The starting design is a 116-residue nanobody (VHH) that sits against the helices of a tetratricopeptide repeat protein from an unclassified Oleiphilus. Residues are numbered sequentially along each chain, not by an antibody scheme.

Target sequence: LESDPSFSLKTFEELHTKYPGTIAISIFLAEAEYSAGKKQDAFERLKQLLEFNPNNYPSALLLAELYDLEKRYAEAENILIKLTRAQEDNPLVWYMLSEIHGQAGNIVGLRQARAQFFILTGRYDQAIEQLQLGIKIAKPNSRLASIMKGQLDRAYDLKENPPF

Starting nanobody: QVQLVESGGGLVQPRGSLRLSCAASGFTFSSSYMSWYRQAPGKEREMVSTITLFGLPKNYSDSVKGRFTISRDNAKNTVYLHMNSLKPEDTAVYYCNAGSFSINPWGQGTQVTVSS

Predicted structure:
Amino acid sequence: LESDPSFSLKTFEELHTKYPGTIAISIFLAEAEYSAGKKQDAFERLKQLLEFNPNNYPSALLLAELYDLEKRYAEAENILIKLTRAQEDNPLVWYMLSEIHGQAGNIVGLRQARAQFFILTGRYDQAIEQLQLGIKIAKPNSRLASIMKGQLDRAYDLKENPPF
Amino acid sequence: QVQLVESGGGLVQPRGSLRLSCAASGFTFSSSYMSWYRQAPGKEREMVSTITLFGLPKNYSDSVKGRFTISRDNAKNTVYLHMNSLKPEDTAVYYCNAGSFSINPWGQGTQVTVSS
Repeated sequence: LESDPSFSLKTFEELHTKYPGTIAISIFLAEAEYSAGKKQDAFERLKQLLEFNPNNYPSALLLAELYDLEKRYAEAENILIKLTRAQEDNPLVWYMLSEIHGQAGNIVGLRQARAQFFILTGRYDQAIEQLQLGIKIAKPNSRLASIMKGQLDRAYDLKENPPF
Repeated sequence: QVQLVESGGGLVQPRGSLRLSCAASGFTFSSSYMSWYRQAPGKEREMVSTITLFGLPKNYSDSVKGRFTISRDNAKNTVYLHMNSLKPEDTAVYYCNAGSFSINPWGQGTQVTVSS
């Protein structure tokens, strides 16, 4: 049921008062705060939530989404990069990172993350293409170039030996 | 496998309204951005709007801003497009897709025709 943002905010404020330690309620409250125009409150809530729960996937994801919506792409990148370490097999995280890298003008990062998305979804030819392009434009011998070369080896192996 | 079924299209008068629905299966709906696209006769498929995991609208094409509203219901695995103030230019087949460069299979779409 679609409802007035102010009504949703009041509801989750009341729930949060009753259950202040429940992470899920805090996440819903932050979303309601943002939707009601209380953007600073939403950001502060999520940052505090992540300070005490640094690997909480839904909190990190919502915070990255809010940064994306506010066009604060560098901050969204930082959240998502950390999330790839905790959720390295989740294609959605890599998809979001590639899109945000593109918005931030980080084309090498875009190609690296998009390739990982393609690997995780079985699209090995597309992954190889992204990696070849990314390696071509990366600084030689950089950390990111090394990561992409490893991804490239992996993509060729999976193409020859698909898991199914 | 990903399956997306669009519905709710039809013939409508200019300035009319429609609500499109897209029922999704074969993936974790609540973990996917969802988008609406449209394709008019003889034209390329274009993005109309995107909605985030938490139901926040992200993008609207300039041609639909202020007239269309995207929403989602994770309990029903459904994304909606609420279309108001329809114009003949909105005539197209409308498609939904899950969150990844329009690379998932396309459904059959739902036809929206705005007569004049």

Every structure and binding effect here comes from computation, not from measurement.

The binder's CDR2 gathers around target E65. T52 and the backbone of L53 hydrogen-bond to this glutamate, and F54 lies against it, as does Y33 from CDR1. L53 and F54 also cover a hydrophobic patch that includes target L61 and L62, L56 rests on target E31, Y34 and L69, and K58 forms a salt bridge with target D68. In CDR3, the G99 backbone hydrogen-bonds to target Y95, F101 lies on target Y95, E99 and R114, and I103 meets target F117, F118 and R123. Each mutant is built from the parent, meaning the best design so far, and compared with it.

If the binder is given T52N/L53F/F54V, it is predicted to bind much less strongly. All three positions touch target E65 in the parent, and the mutations lengthen one side chain, enlarge the next and shrink the third. The mutant has no reliable pose, and the loss cannot be divided among them.

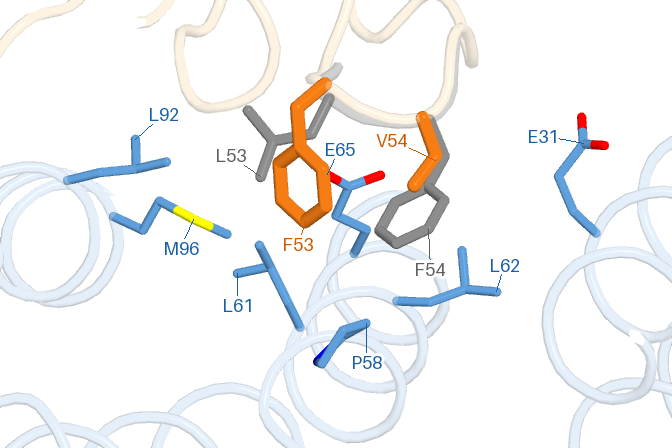
L53F and F54V overlaid on the parent's pose near target L61, L62 and E65, with old side chains gray, new ones orange and target residues blue. The close-ups each come from a single predicted structure, whose polar contacts are dashed; a bond that most other predictions lack is treated as absent in the text.

Predicted binding strength for L56R is lower than for the parent. Arginine might seem a good partner for target E31, but the leucine it replaces also covers target Y34 and L69, where a long, charged side chain may fit poorly. The pose is too uncertain to confirm this.

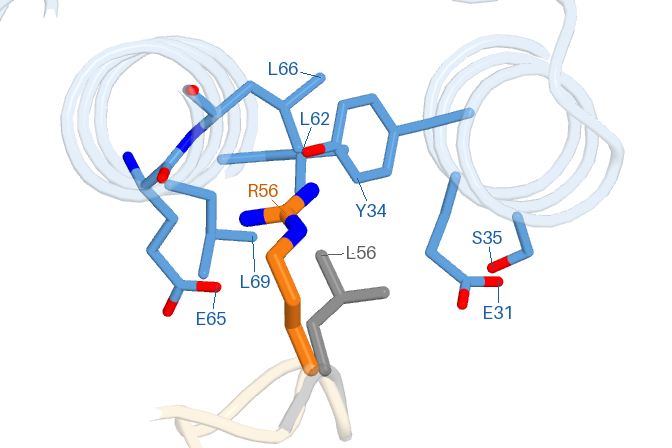
L56R overlaid on the parent's pose beside target E31, Y34 and L69.

As a result of F54L, computed affinity decreases. Leucine keeps target L62 and E65 and picks up E31, but loses the phenylalanine's contacts with target I27, P58 and L61. Elsewhere, target E99 trades binder F101 for Y33. Leucine apparently covers less of the patch and offers too little in return.

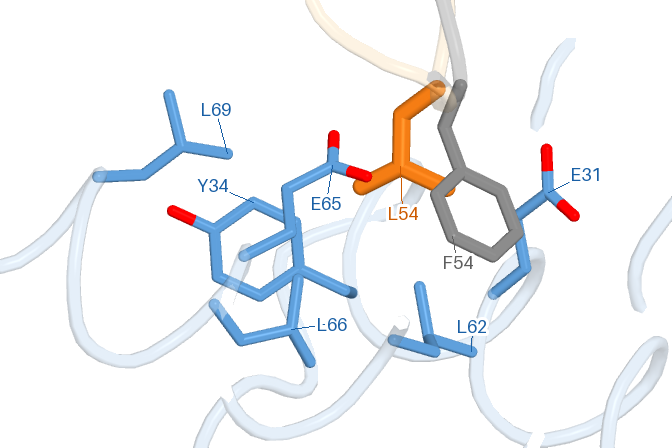
F54L near target E31, L62 and E65, with the parent overlaid on the new pose.

Versus the parent, T52N alone is predicted to bind far worse. Threonine both hydrogen-bonds to target E65 and fits against it, while the asparagine mutant finds no dependable pose. Asparagine can donate hydrogen bonds too, so the position probably needs threonine's shorter reach or branched shape. This mutation could by itself account for the first mutant's result.

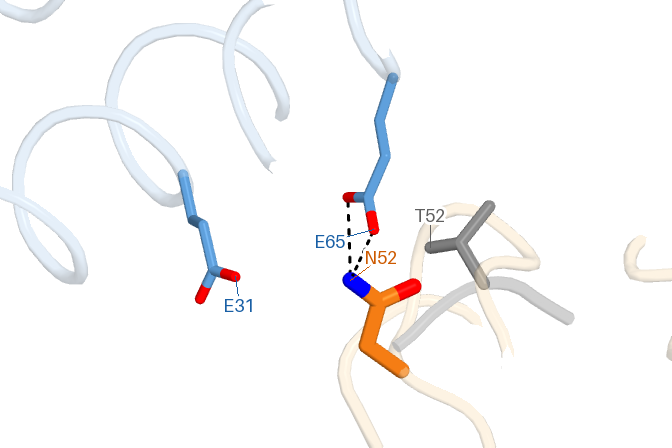
T52N with target E31 and E65.

With L53K/F54I/S100I installed, the nanobody is expected to be a greatly inferior binder. Lysine brings a charge to a position that rests on target L61 and L92, isoleucine removes the ring at 54, and the CDR3 serine, which only grazes target Y95, turns hydrophobic. Burying the lysine is a plausible cost, but no clear pose emerges and the effects cannot be separated.

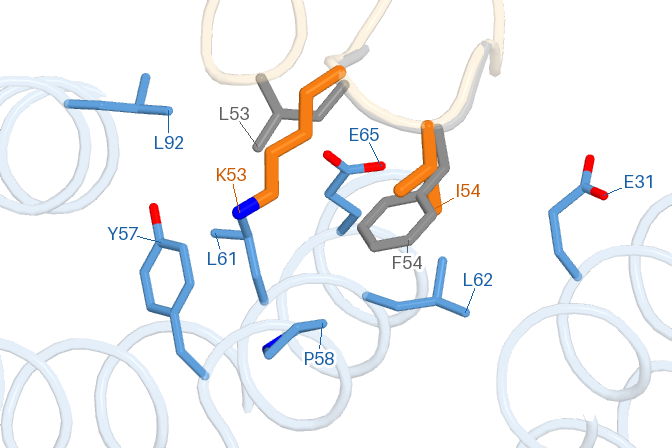
L53K and F54I overlaid on the parent's pose near target L61, L62, E65 and L92.

The L56D mutant shows sharply reduced binding in the model. Its pose is unresolved, but aspartate would give up leucine's hydrophobic contacts and put a negative charge near target E31 and E65. Both charges have now lost ground at binder position 56, and repulsion may explain why the acid loses more.

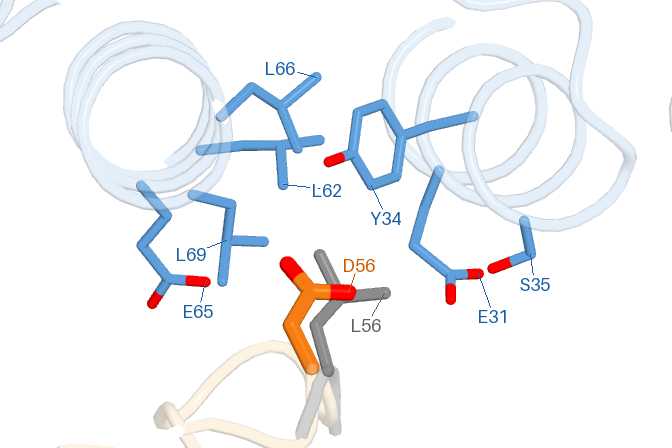
L56D overlaid on the parent's pose among target E31, Y34, E65 and L69.

If the binder carries Y33H, it is predicted to bind less strongly. Histidine stays against target E65 and adds a hydrogen bond to it, but binder T52 loses its own bond to that glutamate and F54 loses contact with target P58. The new bond seems merely to replace an existing one, at the price of a smaller ring.

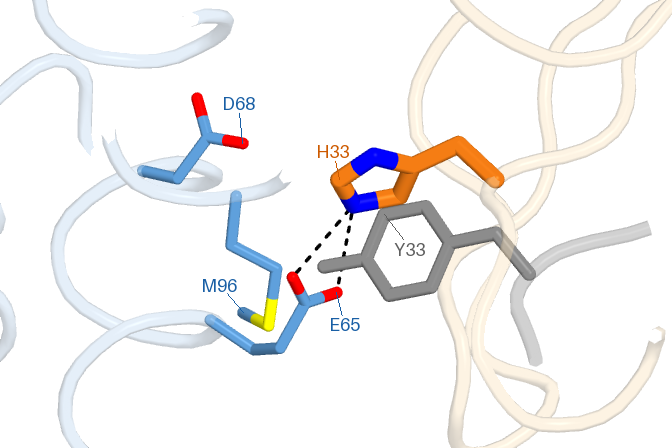
Y33H with target E65, D68 and M96.

Modelled binding strength for F54L/P57G/F101Y is far below the parent's. F54L is already unfavorable alone. Glycine may loosen CDR2 by replacing a rigid proline that only brushes target L69, and tyrosine adds a hydroxyl to the ring lying on target Y95. Without a trustworthy pose, the further loss cannot be assigned to either.

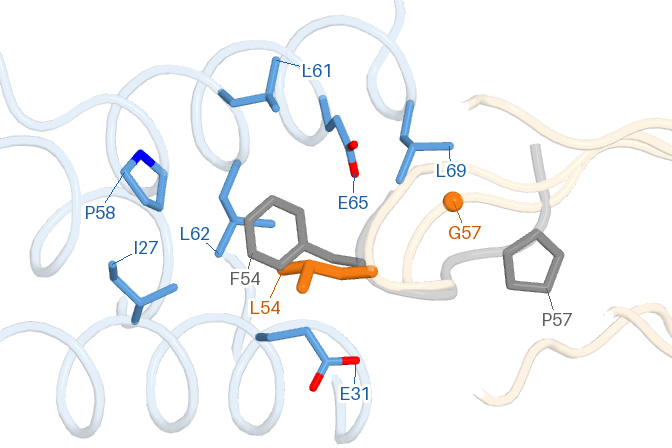
F54L and P57G overlaid on the parent's pose near target L61, L62, E65 and L69.

As a result of Y33H/T52H/G99L, predicted affinity drops steeply. The mutant repeats the unfavorable Y33H, swaps the threonine bonded to target E65 for a ring, and adds a side chain where the binder's backbone meets target Y95. Crowding is possible, though no pose is firm enough to show it.

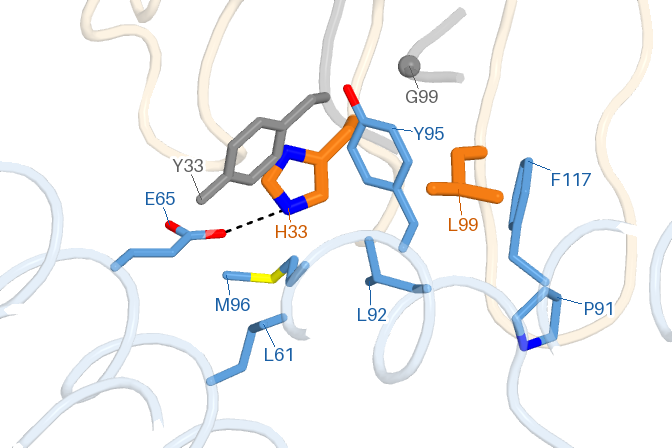
Y33H and G99L with target E65, L92, Y95 and M96.

Versus the parent, S31G is predicted to bind better. This CDR1 position hardly engages the target: serine skims target L92, and glycine skims L92 and Y95. The surrounding interface adjusts, with binder Y33 gaining target E99 and T52 gaining L69, while L53 loses target L92 and F101 loses R114. Glycine may let the loop settle differently, but the contacts do not clearly explain the gain. S31G is carried forward, and in this new parent Y33 hydrogen-bonds to target D68 and lies on M96 and E99.

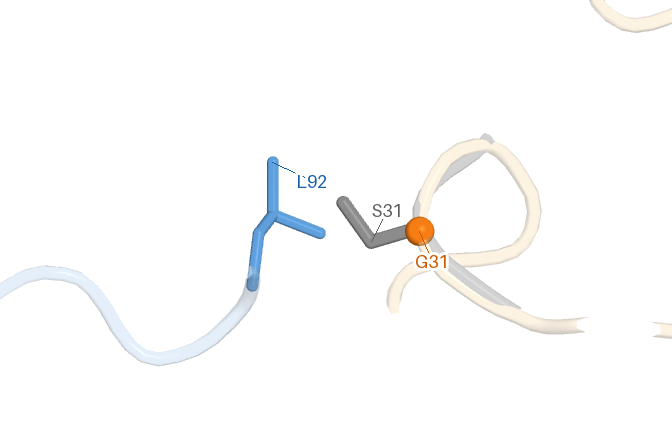
S31G beside target L92, with the previous parent overlaid on the new pose.

With Y33W installed, the nanobody is expected to be a roughly equivalent binder. Tryptophan trades the hydrogen bond to target D68 for one to E65, keeps M96 and E99, and spreads onto I100 and Q103. Binder N59 and S100 gain hydrogen bonds as well, but T52 loses target L69 and the F54 backbone loses its bond to E65. The gains and losses appear to cancel, and the parent keeps tyrosine.

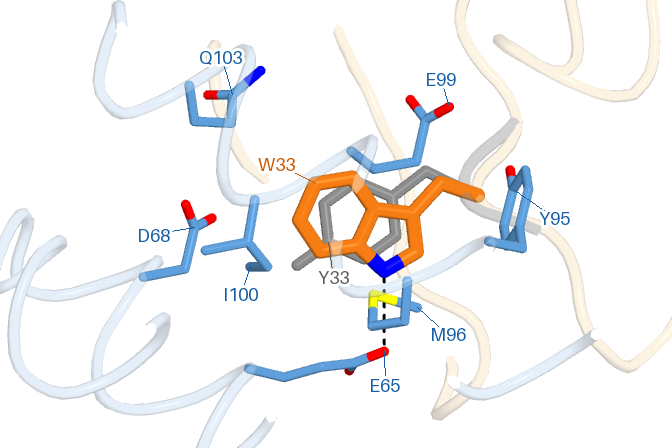
Y33W among target E65, D68, M96, E99, I100 and Q103.

The Y33D mutant shows greatly reduced binding in the prediction. No credible pose forms, but aspartate would sit among target E65, D68 and E99, all acidic, with no ring to cover M96. Together with the histidine and tryptophan results, this suggests that the site prefers a large aromatic able to donate a hydrogen bond.

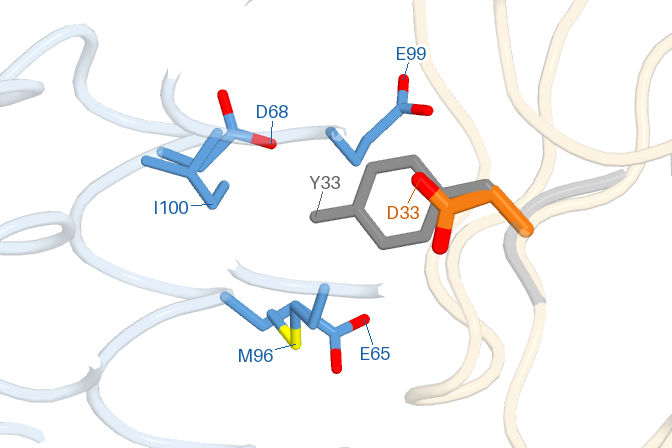
Y33D overlaid on the parent's pose near target E65, D68, M96 and E99.

If the binder takes Y33I/K58T/I103Y, it is predicted to bind far more weakly. Isoleucine cannot make tyrosine's hydrogen bond to target D68, and threonine cannot make lysine's salt bridge to it, while the CDR3 side chain next to target R114 grows. Losing both links to D68 is a likely cost, though the pose is uncertain and none of these mutations is tested alone.

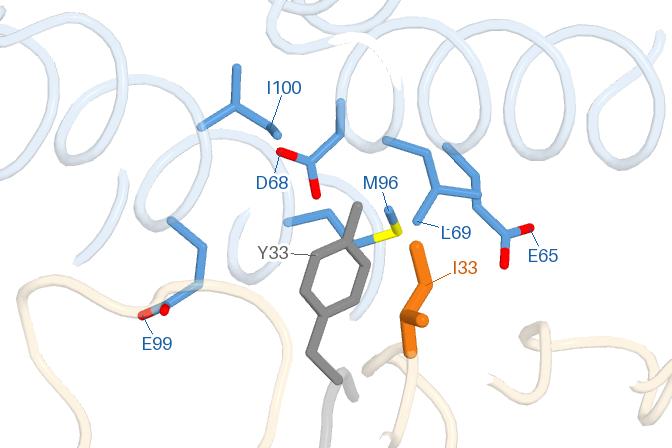
Y33I with target E65, D68, M96 and E99.

Computed binding strength for G31S/G99I/S102R is lower than for the parent. The new isoleucine contacts target L92, Y95 and F117, while the arginine only brushes target D89, P91 and L120. The binder also shifts: Y33 gives up target D68 and E99 to bond with E65, and T52 loses its bond there. The added hydrophobic contact may not repay this rearrangement, and the mutant also undoes the favorable S31G.

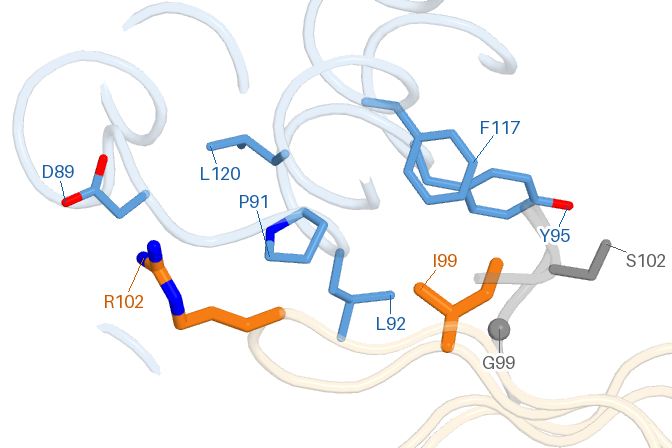
G99I and S102R near target D89, L92, Y95 and F117, with the parent overlaid on the new pose.

As a result of G31Y/F54H/L56H, predicted affinity increases greatly. Where glycine made almost no contact, tyrosine lies on target Y57, L61 and L92. H54 gives up target P58 and L61, but keeps L62 and the backbone bond to E65, reaches E31, and adds another hydrogen bond to E65. H56 extends from target L69 onto Y34 and S35. Plausibly, the tyrosine takes over hydrophobic coverage while the histidines suit the acidic surface nearby, though no single mutation can be credited. All three pass into the new parent.

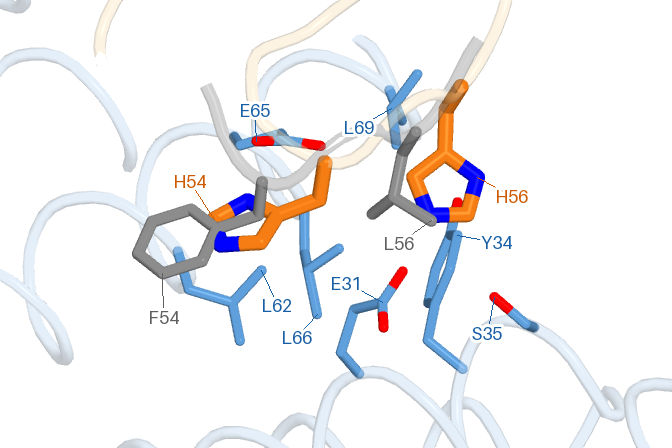
F54H and L56H with target E31, Y34, S35, L62, E65 and L69.

Versus this parent, H54R is predicted to bind far worse. Arginine still touches target E31, L62 and E65 and even forms a salt bridge with E31, but the hydrogen bonds from position 54 to E65 disappear. An exposed salt bridge seems a poor substitute for a compact ring bonded to the central glutamate.

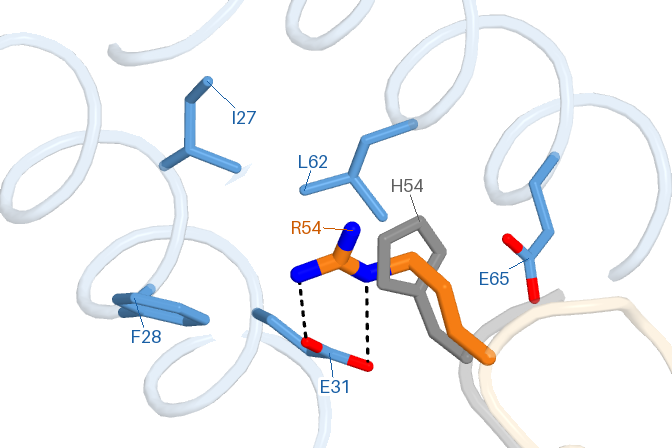
H54R with target E31, L62 and E65.

With Y31R installed, the nanobody is expected to be a much poorer binder. Arginine makes no lasting contact, abandoning target Y57, L61 and L92. The pose shifts, and binder Y33 loses target E99, the H54 backbone loses its bond to E65, and K58 loses its bond to target Q103. This hydrophobic patch appears to reward an aromatic ring and to offer little to a charged side chain.

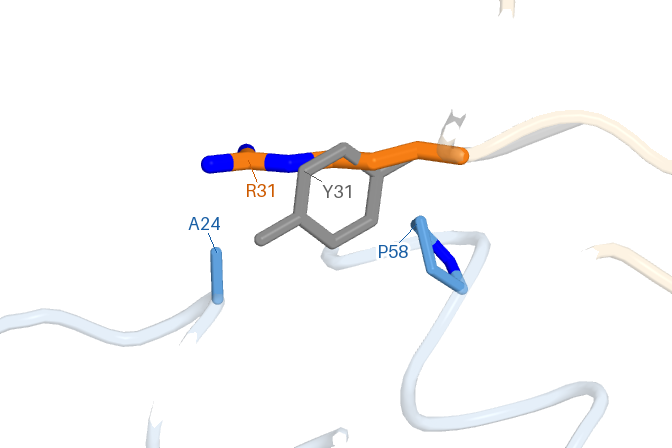
Y31R with target A24 and P58, with the parent overlaid on the new pose.

The best design overall is the G31Y/F54H/L56H mutant, which differs from the start by S31Y/F54H/L56H. It is predicted to bind far better than the starting nanobody, with a confidently modelled interface.

Final nanobody: QVQLVESGGGLVQPRGSLRLSCAASGFTFSYSYMSWYRQAPGKEREMVSTITLHGHPKNYSDSVKGRFTISRDNAKNTVYLHMNSLKPEDTAVYYCNAGSFSINPWGQGTQVTVSS

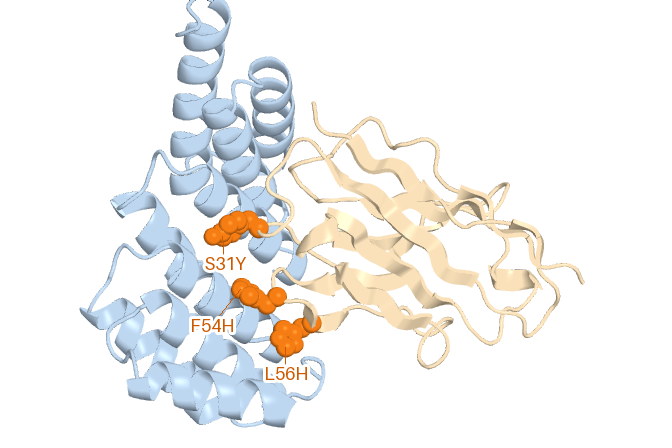
The whole final complex, with the target pale blue, the binder pale orange and the side chains that differ from the start as orange spheres.

Against this target, the predictions favor a binder that surrounds E65 with neutral hydrogen-bond donors and covers the neighboring hydrophobic surface with rings. In CDR2, that means threonine at 52, the backbone at 53 and 54, and histidine at 54 all bonding to target E65, with L53 on target L61 and M96, H56 on target Y34, S35 and L69, and K58 paired with target D68. In CDR1, it means tyrosine at 31 over target Y57, L61 and L92, and tyrosine or tryptophan at 33 over target M96 and E99. The binder's CDR3 keeps its starting sequence, with S100, F101 and I103 spanning target Y95, R114, F117 and F118, although its positions are probed only in combined mutants.

The predictions disfavor aspartate at binder positions 33 and 56, and arginine at 31, 54 and 56, however inviting the target's acidic residues look. They also disfavor asparagine at 52, histidine at 33 and leucine at 54. An added contact tends not to pay when it comes at the expense of the existing hydrogen bonds to target E65.